Scientist: The target is the Arthrobacter nitrogen fixation protein NifZ: MPLKAKDRVIAHSDIKNQGKTIVKRGDRGVVVSANGSWGKSYVVAFVPSEAADGYPVLVEAVAEDQITPG

The starting nanobody, numbered sequentially like the target, is: QVQLVESGGGLVQAGGSLRLSCAASGYNSDNYWEGWYRQAPGKERELVAGILEELGFTYYADSVKGRFTISRDNAKNTVYLQMNSLKPEDTAVYYCAAPSLFNRREIYWGQGTQVTVSS

Computed backbone of the complex, before any changes:
């Protein structure tokens, strides 16, 4: 079940940056790139449901278990 | 220099259709989340639809899913919002915007175009 660029995903859990939730579980996103040098990690653009501006949040180093295919 | 120029707004009866256009220039669209926002009187501005064309990714607010379609003509550098099955609740000023993916303080806005849906 490897994800690749342009695959649609859903956040499986909240994602935080410096203690602030920047992506909520259930937020939709798209894979920008996949990094496979060890373990699987992804760069994902999410549309956060709780951001007032509604702009996508680019999250680097997203682990495979933090997202599901959507 | 960046320019976003909206057109296509107007008065339409409920159930009708309009197509908004946003002619864009002065930036590389690959680095920007292009979208349409709207603000009705007494309400906060809200995202209606967004597009990351290079990634084939589109987003729609729940209130417009199935009725509105966002698209981009890369040859014309123009973003469209096709609005079908319009309701009085869709009445608002519609804005085109291009926030940078990489610098959240870098946002370009159009001037807005009025859409009025009569009963």
């Amino acid at each position: 079940m490897p994800l690749k660029a342009k695959d649609r995903v859903i956040a499986h859990s909240d994602i935080k940056n410096q203690g602030k939730t920047i992506v909520k579980r259930g937020d939709r996103g798209v894979v920008v790139s996949a990094n496979g040098s060890w373990g699987k990690s992804y760069v994902v653009a999410f549309v956060p449901s709780e951001a007032a501006d509604g702009y996508p949040v680019l999250v680097e180093a997203v682990a495979e278990d933090q997202i599901t295919p959507g | 220099q960046v320019q976003l120029v909206e057109s296509g707004g107007g008065l339409v009866q409920a159930g009708g259709s309009l197509r908004l256009s946003c002619a864009a220039s002065g930036y590389n669209s690959d680095n920007y989340w292009e979208g349409w926002y709207r603000q009705a009187p007494g309400k906060e501005r809200e995202l209606v639809a967004g597009i990351l064309e290079e990634l084939g990714f589109t987003y729609y607010a729940d209130s417009v899913k199935g009725r509105f379609t966002i698209s981009r003509d890369n040859a014309k550098n123009t973003v469209y919002l096709q609005m079908n099955s319009l309701k009085p609740e869709d009445t608002a000023v519609y804005y085109c915007a291009a926030p940078s993916l990489f610098n959240r303080r870098e946002i370009y806005w159009g001037q807005g175009t009025q859409v009025t849906v009569s009963s």

Colleague: All structures and binding effects here are computed, not measured, and may be mistaken.

Scientist: Binder E54, in CDR2, grazes target K6. What does E54S do to affinity?

Colleague: It raises predicted affinity, so this variant becomes the template, our best design so far. Serine also only grazes that lysine, leaving the gain unexplained.

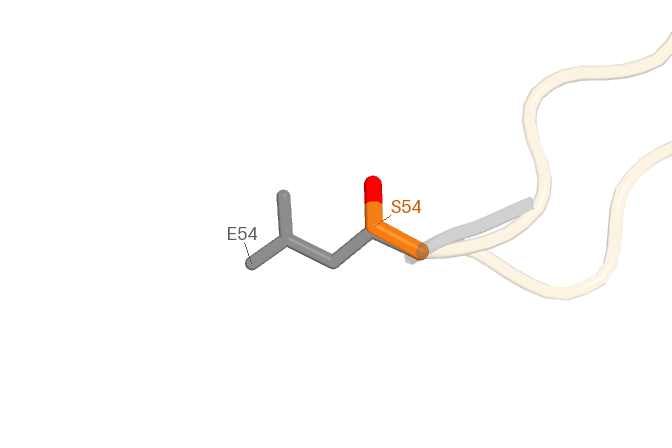
E54S, with no target residue near enough to draw; close-ups show old side chains gray, new ones orange and target residues blue. Only one of the repeated predictions is pictured each time, with dashes for its possible hydrogen bonds; a bond that most other predictions lack is treated as absent in the text.

Scientist: Binder G56 brushes target R8, while CDR3's F102 and I107 rest on target L58 and Y55. Summarise the effect of G56D+F102Y+I107K.

Colleague: Predicted binding is enhanced, and all three are kept. D56 forms a salt bridge with target K6, and the other two retain their partners. Binder Y60 and D62 gain a backbone hydrogen bond and a salt bridge, respectively, to target R28, and binder W109 hydrogen-bonds to target Y55. Complementary charges plausibly help, but no single change can take credit.

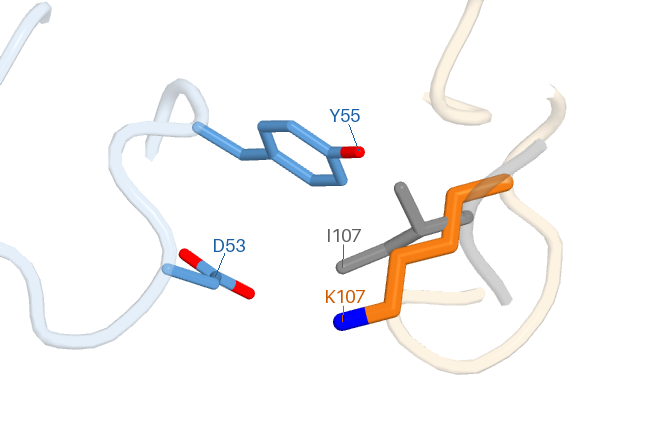
I107K beside target D53 and Y55.

Scientist: Binder F57 lies against target R8, G29, V30 and V47. Does F57K push affinity up or down?

Colleague: Sharply down, in the prediction, with no reliable pose. Lysine probably suits this spot poorly, replacing a broad nonpolar ring with positive charge beside an arginine.

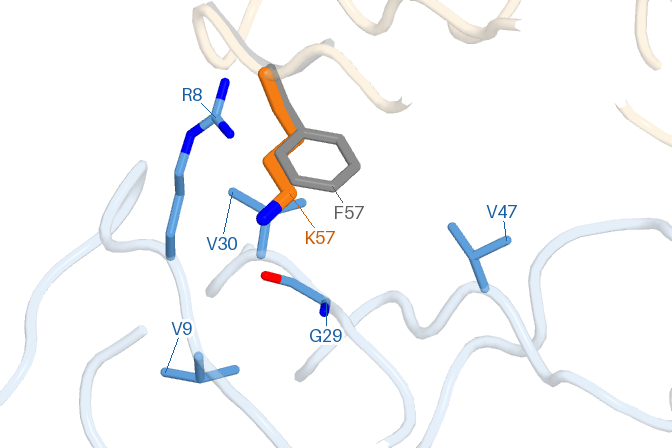
F57K laid onto the template's pose, with target R8, G29, V30 and V47.

Scientist: Binder L52 skims target V30, Y59 rests on target R28 and V47, and P99 on target Y55. Does L52F+Y59F+P99V make a better or worse binder?

Colleague: A worse one, as modelled, in a different pose. F52 covers target V30, A45 and P56, F59 moves to target A52, D53 and G54, and V99 keeps its partner. The bulkier 52 or the lost hydroxyl at 59 might drive the rearrangement.

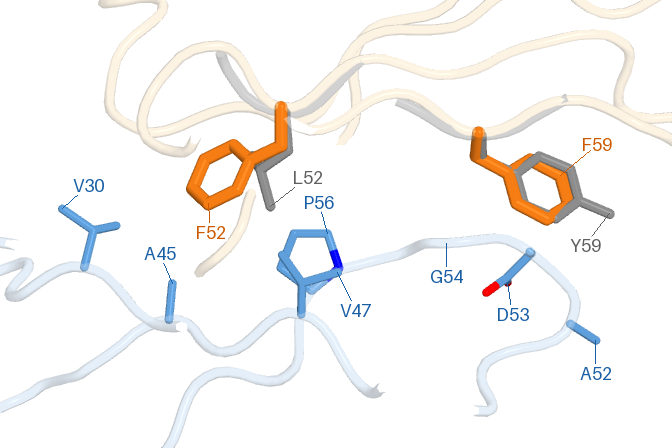
Y59F and L52F, with the old binder laid onto the new pose, near target V30, A45, V47 and A52 to G54.

Scientist: Binder S54 grazes target K6, Y59 contacts target R28 and V47, and L101 brushes target A45, P56 and L58. If the template acquires S54Y+Y59V+L101P, where does binding move?

Colleague: Downward, most likely. Y54 and P101 make only faint contact. V59 reaches just target V47, and binder Y60 and D62 release target R28. Valine may be too short to support that arginine, though it isn't tested alone.

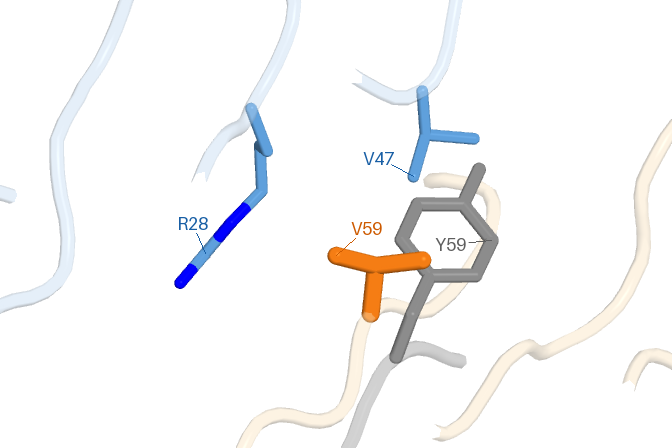
Y59V with target R28 and V47.

Scientist: Binder L52 lightly touches target V30. Would you expect L52I to destabilise the complex?

Colleague: No, the complex is likely stabilised, and I52 joins the template. It skims target V30 and A45, while binder Y37, L101 and R104 gain packing on target G54, P56 and Y55, respectively. Isoleucine's branching may help the surrounding residues settle.

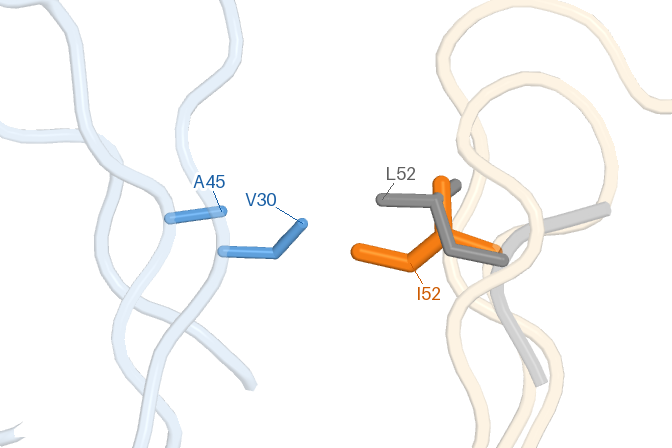
L52I with target V30 and A45.

Scientist: Binder W33 covers target V47 and P56, Y59 contacts target V47 and hydrogen-bonds to R28, and S100 has no steady partner. What does W33Y+Y59W+S100K do to affinity?

Colleague: It lowers predicted affinity greatly. Y33 trades target V47 for Y55. W59 leaves target R28, lying on V47 and P56 and bonding to the G54 backbone in place of binder Y37. K100 finds no partner. The original rings probably fit better, but their contributions can't be separated.

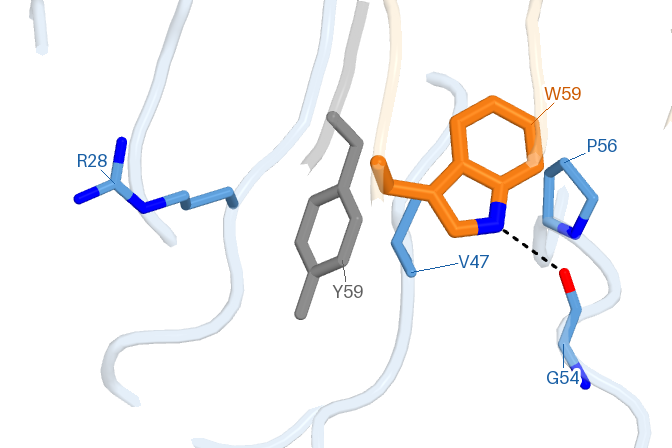
Y59W with target R28, V47, G54 and P56.

Scientist: Binder P99 sits against target Y55. What follows from P99V alone?

Colleague: Enhanced binding is predicted, so V99 enters the template. It keeps that contact, while binder Y37 loses packing on target G54 and binder K107 loses a salt bridge to target D53. The contacts don't explain the gain; perhaps replacing proline relaxes CDR3.

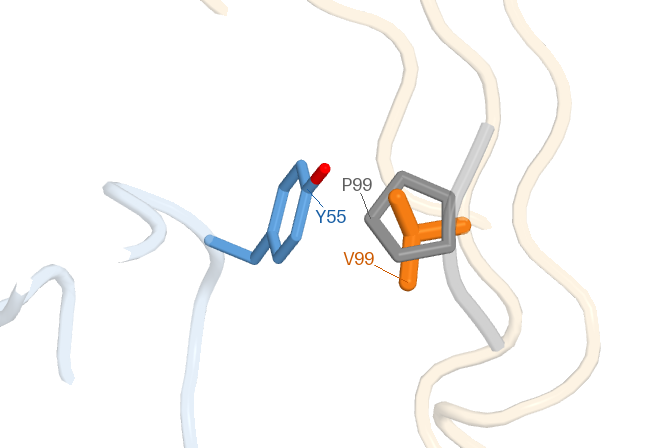
P99V against target Y55.

Scientist: Binder L55 leans on target V30 and V32. In your view, which way does L55S push affinity?

Colleague: Far down, by the prediction. Serine hydrogen-bonds to target K6 and R8 and keeps V30, but loses V32. Binder D30 takes over from D56 in pairing with target K6. The new polar bonds apparently can't replace leucine's cover over two valines.

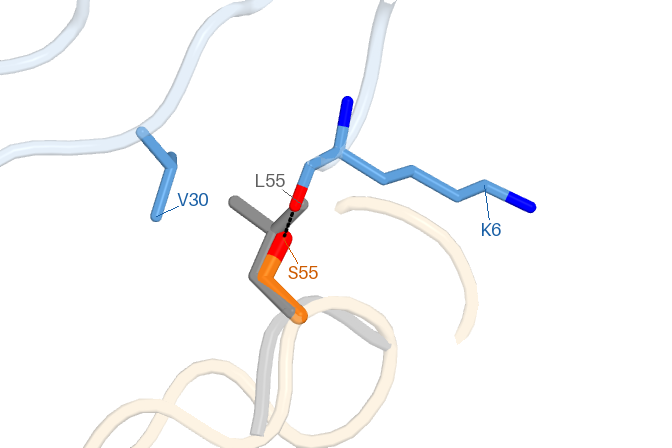
L55S, with the old binder laid onto the new pose, near target K6 and V30.

Scientist: Binder N28, in CDR1, has no lasting target contact. Is the binder better or worse with N28T?

Colleague: Neither; predicted binding stays comparable, and the template stands. Threonine has no partner either, and contacts merely reshuffle around target D53 and Y55.

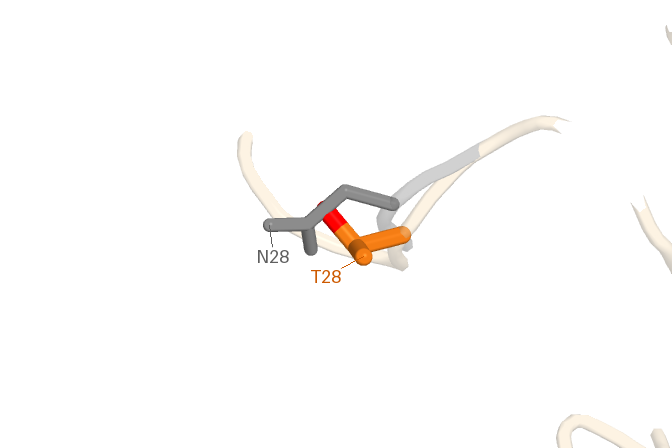
N28T, with no target residue near enough to draw.

Scientist: Binder S54 just reaches target K6. Suppose the template takes S54T: where does binding go?

Colleague: Probably nowhere, so serine stays. Threonine's contact is equally faint, and target D53 swaps binder R104 for R45 as its salt-bridge partner. The extra methyl seems to have little to touch.

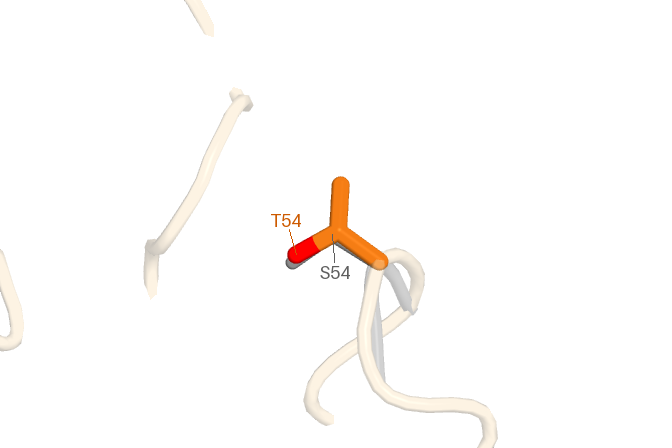
S54T, with no target residue within drawing range.

Scientist: Binder Y59 lies on target R28 and V47. Would Y59R destabilise the complex?

Colleague: Yes, severely, according to the prediction. Arginine touches both residues but brings like charge beside target R28, which loses its bonds to binder Y60 and D62. Repulsion probably contributes, and this lone change shows that tyrosine matters here.

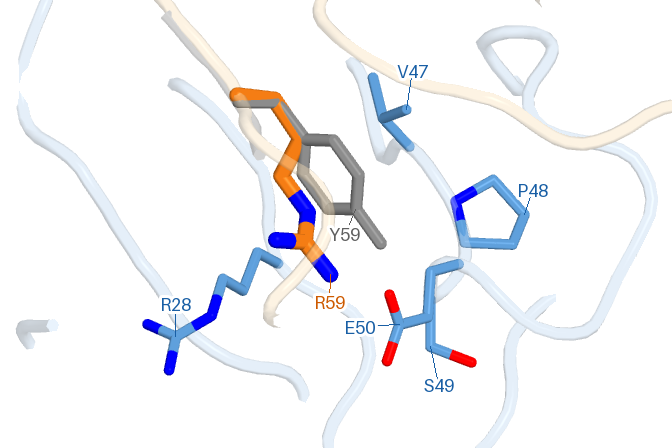
Y59R with target R28, V47 and P48 to E50.

Scientist: Binder I52 skims target V30, A45 and P56, Y59 rests on target R28 and V47, and L101 on target P56 and L58. Tell me what I52L+Y59S+L101T does to affinity.

Colleague: Predicted affinity falls steeply. L52 still makes light contact, S59 only grazes target V47, and T101 only grazes target L58. Binder Y60 and D62 again lose target R28. Two small polar residues likely leave nonpolar surface uncovered, and an earlier gain is reversed too.

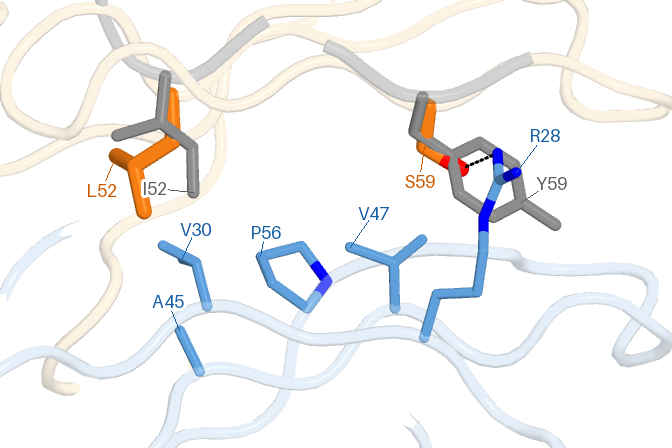
Y59S and I52L with target R28, V30, A45, V47 and P56.

Scientist: Binder F57 spans target R8, G29, V30 and V47, Y59 meets target R28 and V47, and V99 meets target Y55. Summarise the consequence of F57I+Y59N+V99R.

Colleague: Much reduced binding is predicted, and the pose shifts. I57 keeps only the two valines, N59 exchanges target R28 for a bond to the G54 backbone, and R99 stays on target Y55. Losing both aromatic rings is a plausible cause, though R99 may share responsibility.

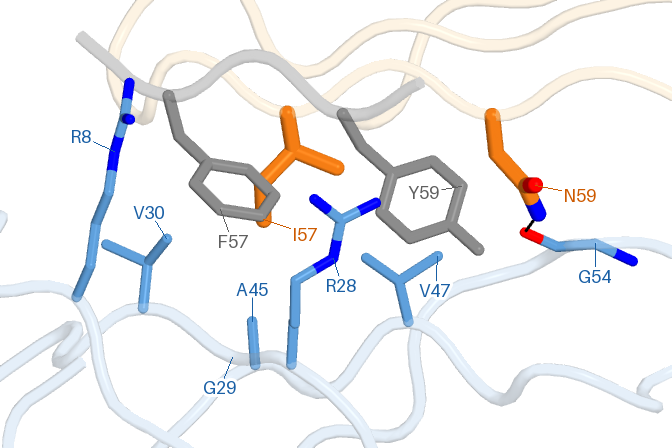
F57I and Y59N with target R8, R28, G29, V30, V47 and G54.

Scientist: Binder L101 nestles against target P56 and L58. Does L101R send affinity up or down?

Colleague: Far down, in the model, which yields no dependable pose. A long, charged side chain presumably fits badly against these nonpolar residues.

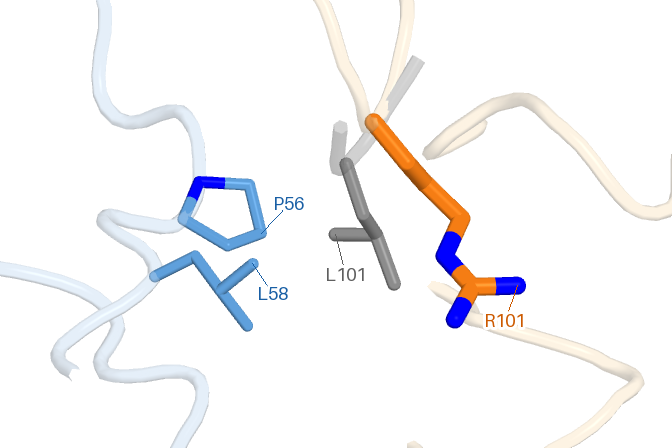
L101R with target P56 and L58.

Scientist: Binder Y32 makes no steady target contact. Does Y32W make the binder better or worse?

Colleague: Neither; it is predicted to be comparable and isn't kept. The larger ring finds no partner, and binder Y37 loses its packing on target Y55 at little apparent cost.

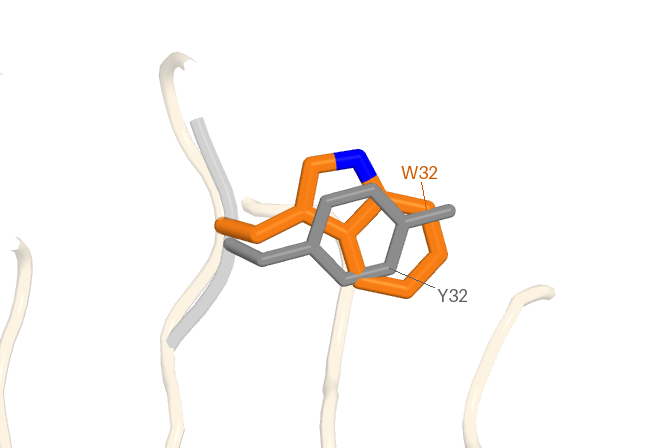
Y32W, with no target residue close enough to show.

Scientist: Binder S54 grazes target K6, V99 rests on target Y55, and L101 on target P56 and L58. With S54N+V99M+L101I, which way would binding move?

Colleague: It probably stays flat, so the template stands. N54 remains peripheral, M99 adds target P56, and I101 moves to target V32, which binder L55 vacates. Keeping 99 and 101 hydrophobic may permit this repacking.

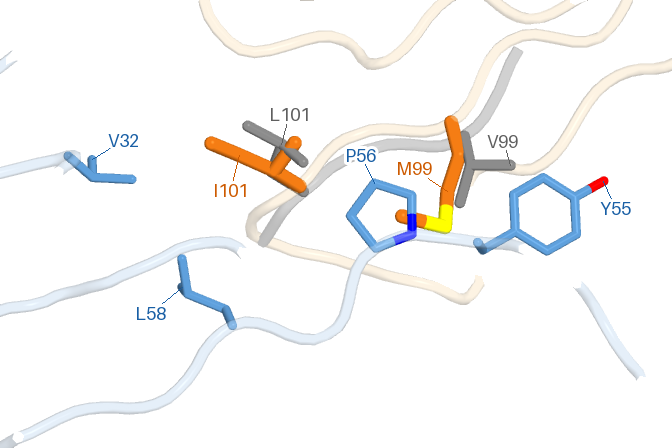
L101I and V99M with target V32, Y55, P56 and L58.

Scientist: Which design comes out best overall?

Colleague: The template carrying L52I+E54S+G56D+P99V+F102Y+I107K. It is predicted to bind far better than the start, with a confidently modelled interface: QVQLVESGGGLVQAGGSLRLSCAASGYNSDNYWEGWYRQAPGKERELVAGIIESLDFTYYADSVKGRFTISRDNAKNTVYLQMNSLKPEDTAVYYCAAVSLYNRREKYWGQGTQVTVSS

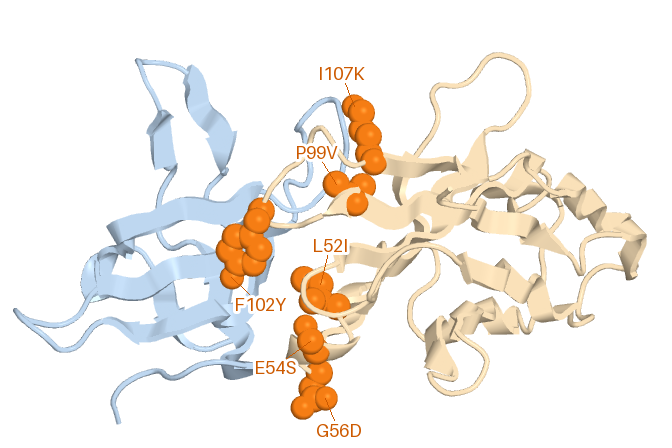
The final complex, target pale blue and binder pale orange, with side chains that differ from the start as orange spheres.

Scientist: What does this target want from a binder?

Colleague: The predictions favor nonpolar cover on its strands, with opposite charges nearby. In CDR2, that means leucine at 55 over target V30 and V32, phenylalanine at 57 over target R8, G29, V30 and V47, and tyrosine at 59 against target R28 and V47. Every variant replacing one of these fares worse. Isoleucine is preferred to leucine at binder 52, while binder 54 accepts serine or threonine.

Around target Y55, P56 and L58, the predictions favor valine at binder 99 and a hydrophobic residue at 101, supported by binder W33, Y37, Y102, K107 and W109. Binder D56, D62 and R104 pair with target K6, R28 and D53, although none is tested alone. Avoid positive charge at binder 57, 59 and 101, and avoid trading leucine at 55 for a small polar residue, even one that adds hydrogen bonds.